Interviewer: The target is DksA, an RNA polymerase-binding transcription factor from Pseudomonadota: MATKSSKTTPNAANDGTLLSEEQILKMSEKDYMNPAQLAFFKDRLQQLEKDLLKNADETTEHLRETVLVPDPADRATIEEEHALELRTRDRERKLLKKVQQSIASIDSGDYGWCEETGEPIGIPRLLARPTATLSLEAQQRRELKQKLYGD

The starting design is an 82-residue minibinder: SLLRSFLRYAASFTERFESFVSGVEMLRRAARAGDEAGFRAVALRLYELLEYMRELIPELIELLEGIRKEVERRLRRGEPPQ

Backbone model:
């Protein structure tokens, strides 16, 4: 029996290059998370991981050593800028963790399935949010609960 | 730095915007072909891209304002404040 790889979109399989976003979006539901789709997402996640690791290596020594300035408005502005930088770096570290977890889930065979319901997350959602672990419906339900009970 | 973070977020926004623009053409092609399933898949993707860009905009504005304030402070103090 021929392998399912013979049914994939042409061109991407011929030279070992990845499928395009358009090709991935057009694949049938029975192809969901086949090797070509997993390779596409793994490459995208690995590129994002590389970018985030490069940013994460930036030193923060300048944030600990505030230049003493006589103007209180300047001092307040510098403190705001430092707080913003730290929040942003924390956000990027959290994203890096999600990226690494998504790569691991590709390797374990779990990538692309909603962790709450087991249903497909869906190619359209993963193209925009490759680190998503919930379907749109499950994510919206969780966010509604957080608004009602988490405050 | 704030600038490096801003450039990272701007690149992310630009990538989504480019995907959105190409997706609009895909949506038009699916509509003309009467491809209901294709139209729905592209529409869901466009929705997800718009939501992601909407989430990035406040963060981009916040970072831009931080950079603008830093530049204004340096200009007010003279090139090197020393």
């Amino acid at each position: 029996m021929a392998t399912k790889s013979s049914k994939t979109t042409p061109n991407a399989a011929n030279d070992g290059t990845l499928l395009s976003e358009e090709q991935i979006l057009k694949m049938s539901e029975k192809d969901y998370m086949n090797p070509a789709q997993l390779a596409f997402f793994k490459d995208r996640l690995q590129q994002l991981e590389k970018d985030l690791l490069k940013n994460a290596d930036e030193t923060t020594e300048h944030l600990r050593e505030t230049v003493l300035v006589p103007d209180p408005a300047d001092r307040a502005t510098i403190e705001e800028e430092h707080a913003l930088e730290l929040r942003t770096r924390d956000r990027e570290r959290k994203l890096l963790k999600k990226v690494q977890q998504s790569i691991a889930s590709i390797d374990s065979g779990d990538y692309g399935w909603c962790e709450e319901t087991g249903e497909p997350i869906g190619i359209p959602r993963l193209l925009a949010r490759p680190t998503a672990t919930l379907s749109l419906e499950a994510q919206q339900r969780r966010e509604l609960k957080q608004k009602l009970y988490g405050d | 730095s704030l600038l490096r973070s801003f450039l990272r977020y701007a690149a992310s926004f630009t990538e989504r915007f480019e995907s959105f623009v190409s997706g609009v053409e895909m949506l038009r092609r699916a509509a003309r072909a009467g491809d209901e399933a294709g139209f729905r898949a592209v529409a869901l993707r466009l929705y997800e891209l718009l939501e992601y860009m909407r989430e990035l905009i406040p963060e981009l504005i916040e970072l831009l304002e931080g950079i603008r304030k830093e530049v204004e402070r340096r200009l007010r103090r003279g090139e090197p404040p020393q």

How does it sit?

Designer: Two helices lie against the target. On helix 1, L2 rests on target E81, L84 and E85. Helix 2 runs from the target's P124 to R129 stretch toward its D74, forming salt bridges along the way. All structures are model-generated, and every effect on binding is predicted from them, not measured.

Interviewer: What does P81I do?

Designer: It ranks about the same, so the start remains the working design. Neither side chain at this loop position holds a steady target contact.

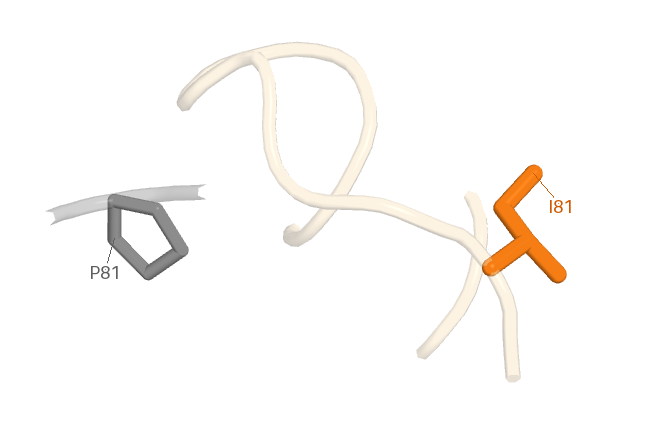
P81I, with the old side chain gray and the new orange; target residues, blue in close-ups, are too distant to appear. Each close-up shows one of several predicted models, with close polar atoms joined by dashes; some don't hold up in repeat predictions, and the text doesn't count them.

Interviewer: And S19D+E62R?

Designer: That ranks worse. Position 19 on helix 1 loses its hydrogen bond to target E21, and position 62 on helix 2 its salt bridge to target R87. Both now face like charges, so repulsion at either could be responsible.

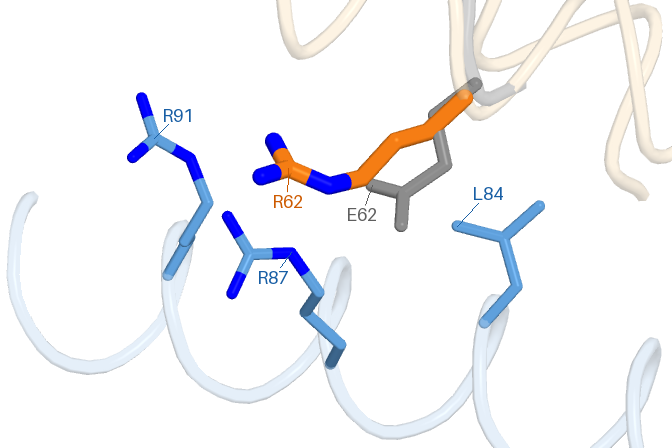
E62R beside target L84, R87 and R91.

Interviewer: What about S5L?

Designer: A large predicted gain, and it becomes the working design. The helix 1 serine only grazes target T88, whereas leucine nestles against E85, T88 and R89. Even these polar residues have nonpolar carbons, which leucine probably covers.

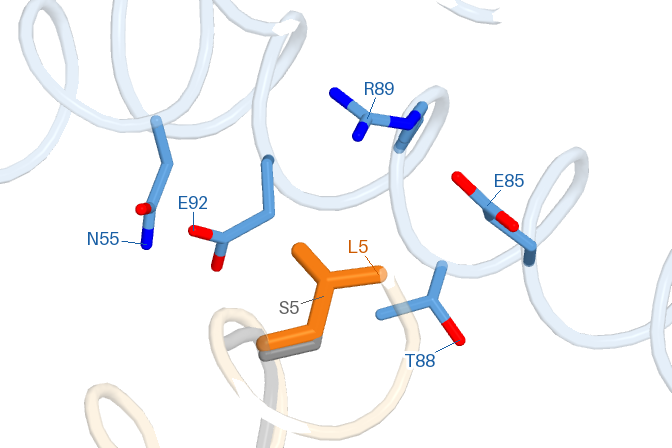
S5L among target N55, E85, T88, R89 and E92.

Interviewer: R16N?

Designer: It is predicted to bind far worse. Arginine reaches from helix 1 to hydrogen-bond with the backbone of target A128. Asparagine, presumably too short, finds no lasting partner.

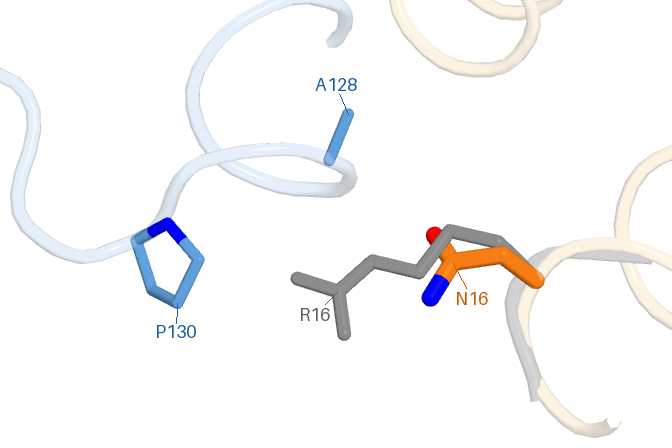
R16N near target A128 and P130.

Interviewer: How does E48H fare?

Designer: It ranks worse. This helix 2 glutamate pairs with target R125 and R129. Histidine lies against R125 and L136 but gives up both salt bridges, a plausible cost in this design.

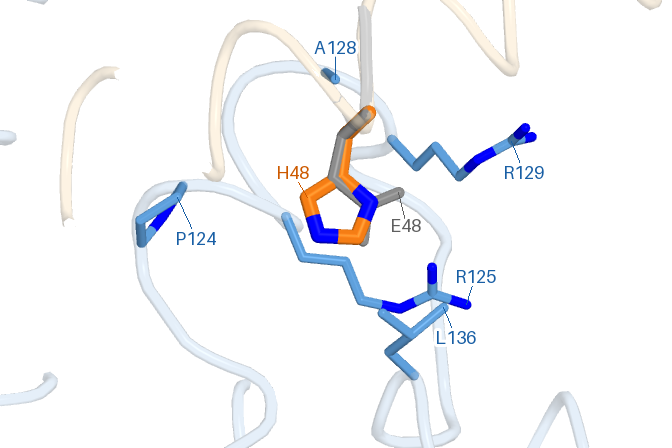
E48H with target P124, R125, A128, R129 and L136.

Interviewer: And its neighbor, L49V?

Designer: A predicted loss. Leucine sits against target A128, which valine hardly reaches. Alanine projects so little that the binder probably has to supply the length.

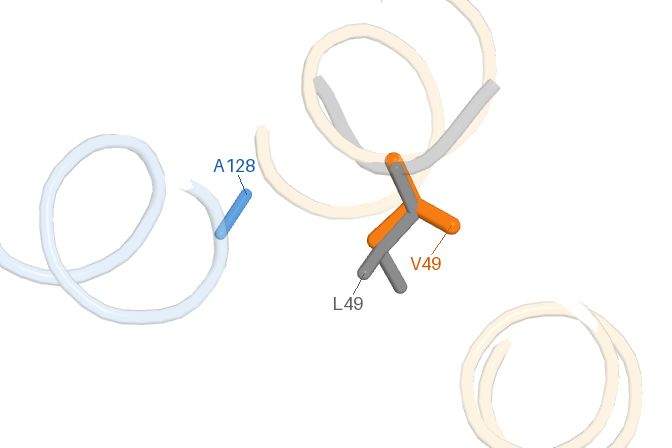
L49V opposite target A128.

Interviewer: What about L2I+L49V?

Designer: That is expected to be a far weaker binder. Valine again falls short of target A128, while isoleucine keeps leucine's contacts with target E81, L84 and E85. The drop exceeds that of L49V alone, suggesting that L2I adds a cost its own contacts don't explain.

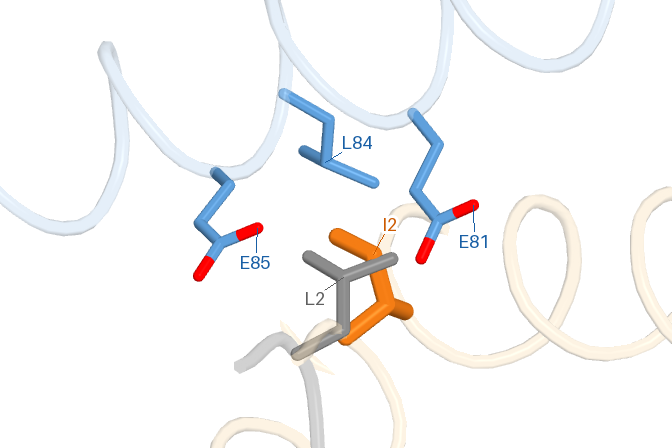
L2I against target E81, L84 and E85.

Interviewer: E55D?

Designer: Less likely to bind, by the model. Both acids bridge from helix 2 to target R129. The shorter one may do so with poorer geometry, though the contacts don't establish that.

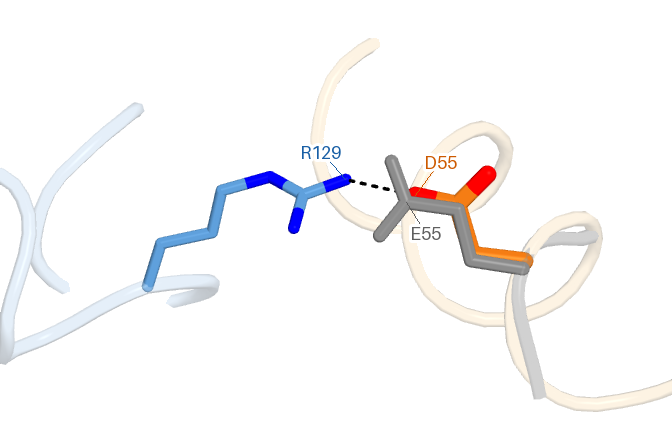
E55D beside target R129.

Interviewer: What happens with R45Y+L75A?

Designer: It ranks better, and both changes join S5L in the working design. On helix 2, tyrosine replaces arginine's salt bridge to target E21 with a hydrogen bond, keeps touching L25, P124 and L127, and adds A128. A ring tipped with a hydroxyl seems suited to this nonpolar patch with an acidic edge. Position 75 has no steady contact either way, but the step isolates neither change.

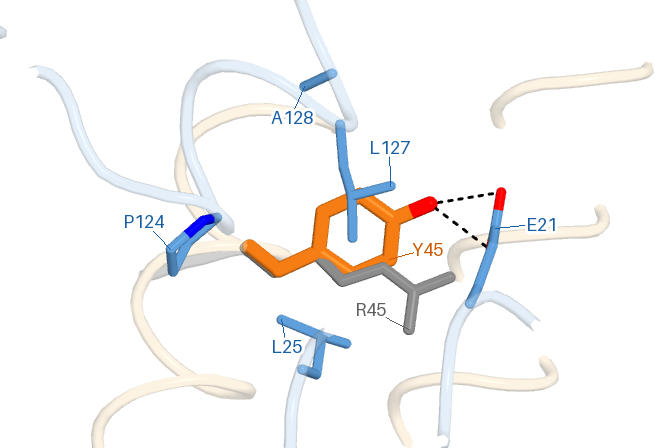
R45Y among target E21, L25, P124, L127 and A128.

Interviewer: L44A+E48H?

Designer: No appreciable predicted difference, so it isn't kept. Alanine on helix 2 still touches target P124. Histidine trades the salt bridges for added contact with target P124 and L136.

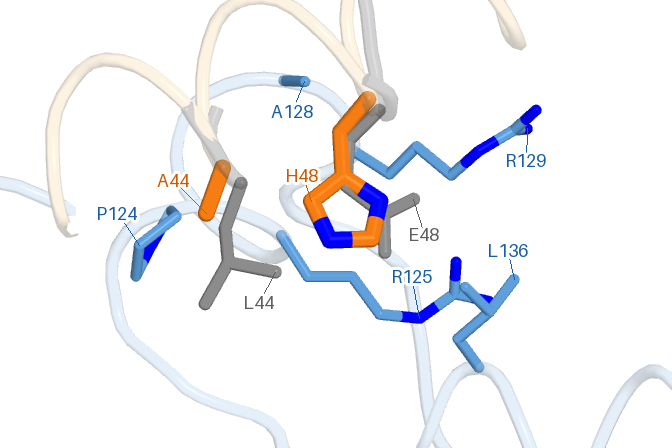
L44A+E48H with target P124, R125, A128, R129 and L136.

Interviewer: And E48F+Y52V?

Designer: It ranks about level. Phenylalanine loses the salt bridges but covers target P124, R125 and L136. Valine, a turn along, keeps tyrosine's contact with target R129 and adds A128. New packing may offset the lost charge pairing.

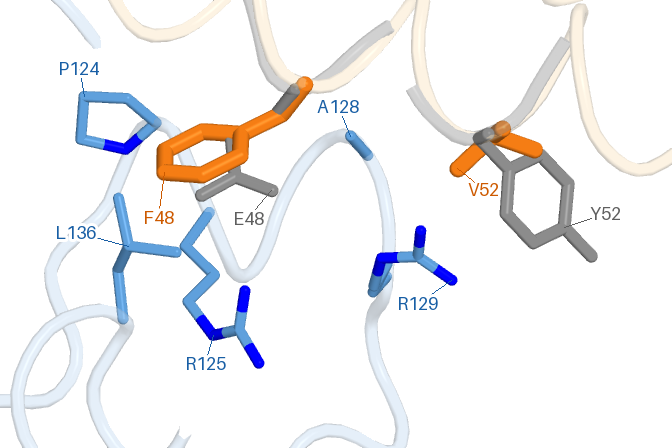
E48F+Y52V with target P124, R125, A128, R129 and L136.

Interviewer: What about E48H alone, on this working design?

Designer: This time it is predicted to bind about equally well. Histidine again gives up both salt bridges and rests on target R125 and L136. Its cost apparently depends on the rest of the binder, which now carries R45Y+L75A, though the contacts don't show why.

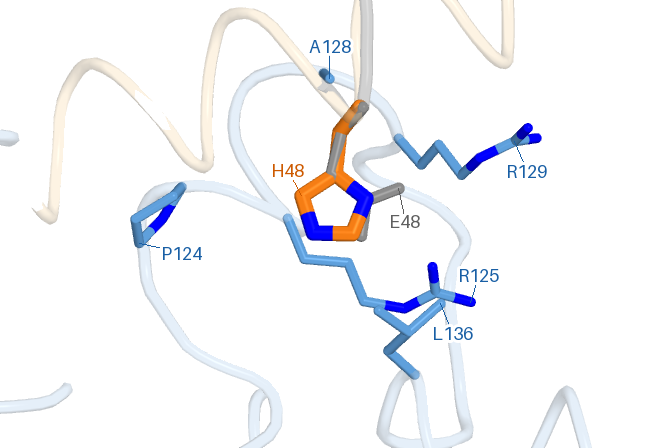
E48H near target P124, R125, A128, R129 and L136.

Interviewer: S22R?

Designer: The ranking hardly moves. Serine has no steady partner, and arginine reaches from helix 1 to form a salt bridge with target E21. Such pairs compete with water, which may cancel the benefit.

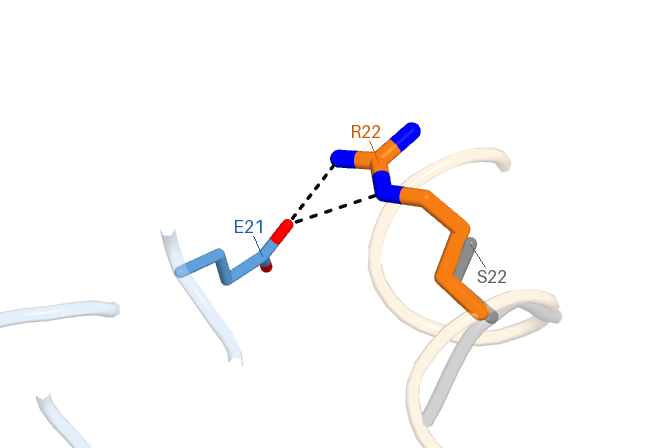
S22R beside target E21.

Interviewer: How about R29Q+R76M?

Designer: Neither a predicted gain nor a loss. Salt bridges disappear from helix 1 to target E22 and from helix 2 to target D74, suggesting that these outlying pairs contribute little.

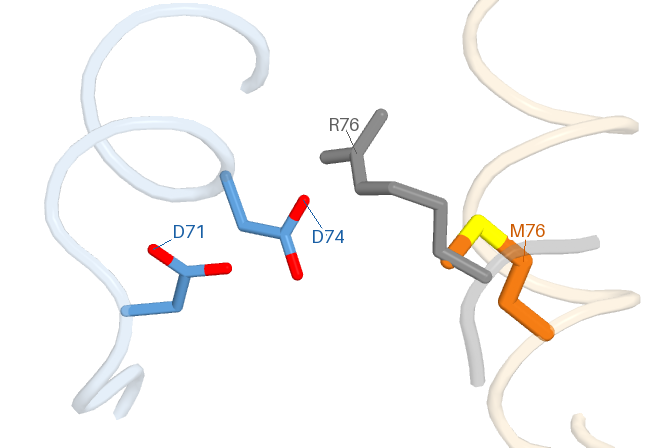
R76M near target D71 and D74.

Interviewer: Y9F+E55D?

Designer: About as likely to bind, by the model. On helix 1, phenylalanine keeps tyrosine's contact with target T88 and adds E92, while aspartate still pairs with target R129. E55D ranks worse in its earlier step, so either Y9F compensates or the newer background tolerates it.

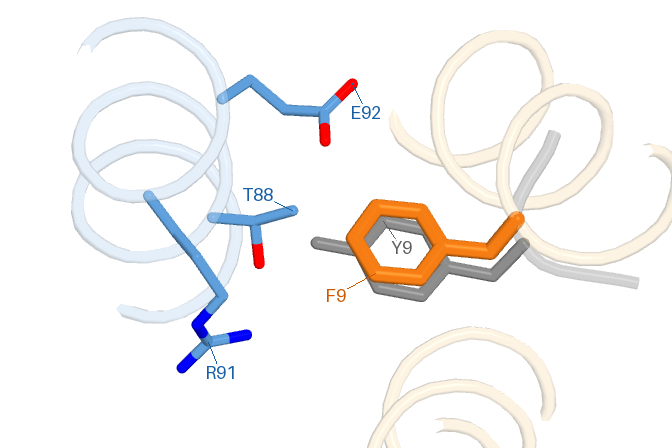
Y9F with target T88, R91 and E92.

Interviewer: And S1A+E48R?

Designer: That is predicted to bind worse. At the binder's tip, serine only brushes the target, while alanine makes a backbone hydrogen bond to target E58. Arginine loses glutamate's salt bridges and puts positive charge beside target R125, and binder Y47 loses touch with target L136. Repulsion is a likely cause, since histidine and phenylalanine are tolerated in this background, but E48R isn't tested alone.

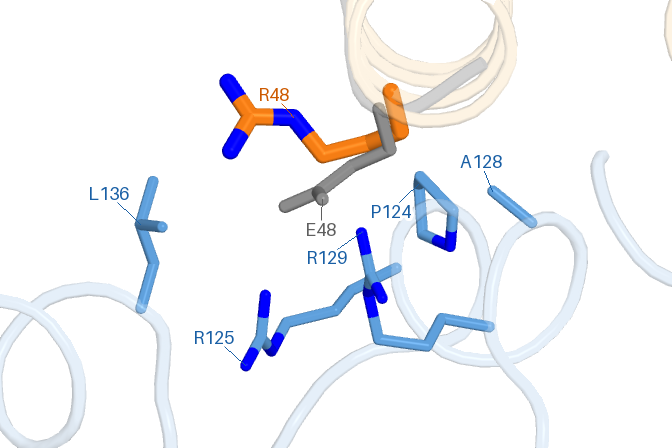
E48R with target P124, R125, A128, R129 and L136.

Interviewer: R4Q+E59Q?

Designer: It ranks much the same. On helix 1, Q4 replaces a salt bridge to target E58 with hydrogen bonds to E58 and R89. On helix 2, Q59 still lies along target R91 without the charge pairing. Neutral polar groups appear to suffice.

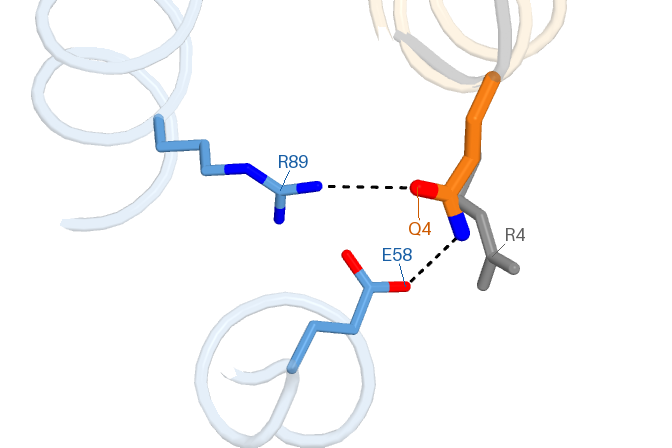
R4Q beside target E58 and R89.

Interviewer: What does L44A do by itself?

Designer: Predicted binding is essentially unchanged. Both side chains touch target P124, so leucine's extra bulk seems dispensable.

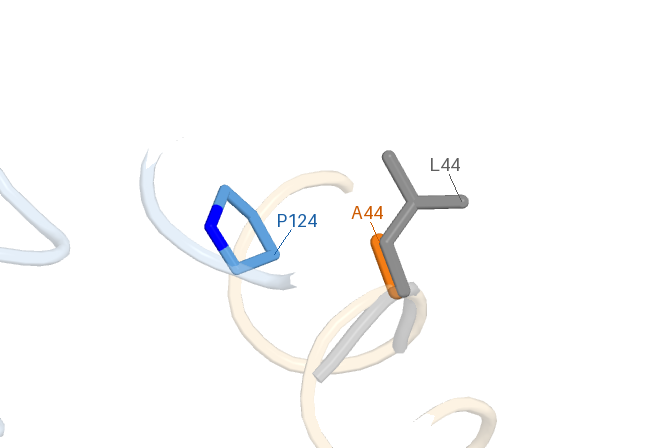
L44A opposite target P124.

Interviewer: And E59Q+R77Y?

Designer: It ranks roughly even. Glutamine again stays against target R91 without a salt bridge. Late in helix 2, arginine only skims target V69 and D74, whereas tyrosine rests on V69 and P70 and hydrogen-bonds to D74. Added contacts need not bring a predicted gain.

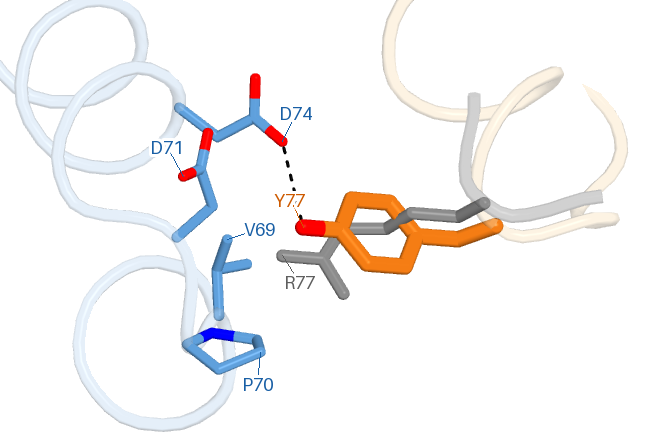
R77Y with target V69, P70, D71 and D74.

Interviewer: Which design comes out best overall?

Designer: The one carrying S5L+R45Y+L75A, which ranks far better than the start and has a confidently predicted interface: SLLRLFLRYAASFTERFESFVSGVEMLRRAARAGDEAGFRAVALYLYELLEYMRELIPELIELLEGIRKEVERRARRGEPPQ

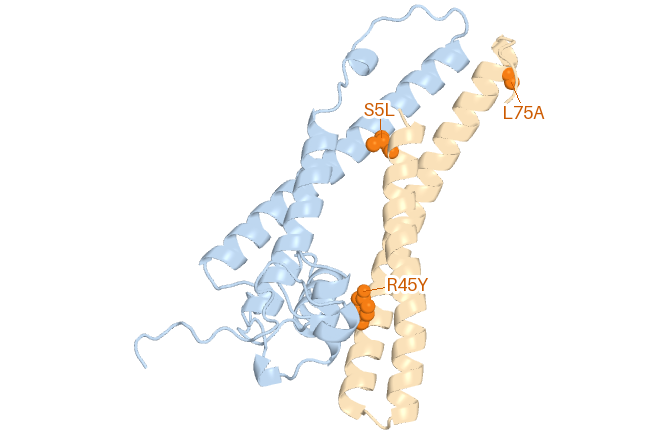
The final complex, with the target pale blue, the binder pale orange and the side chains changed from the start as orange spheres.

Interviewer: So what does this target want from a binder?

Designer: The predictions favor nonpolar side chains with enough reach at two sites. One is around target L84 and T88, where leucine at binder position 5 gives the clearest gain, and leucine seems preferable to isoleucine at 2. The other is around target P124 and A128, met by binder L49 and Y45, though the tyrosine's gain is seen only together with L75A.

They also favor keeping binder R16, although its backbone hydrogen bond isn't a steady feature of the final interface. Glutamates at 48 and 55 are the safer choices facing target R125 and R129, with some alternatives tolerated in the final background. Position 44 can be small, and several salt bridges elsewhere appear optional. The predictions argue against shortening binder residues 16 and 49 and, less certainly, against placing like charges beside target E21, R87 or R125.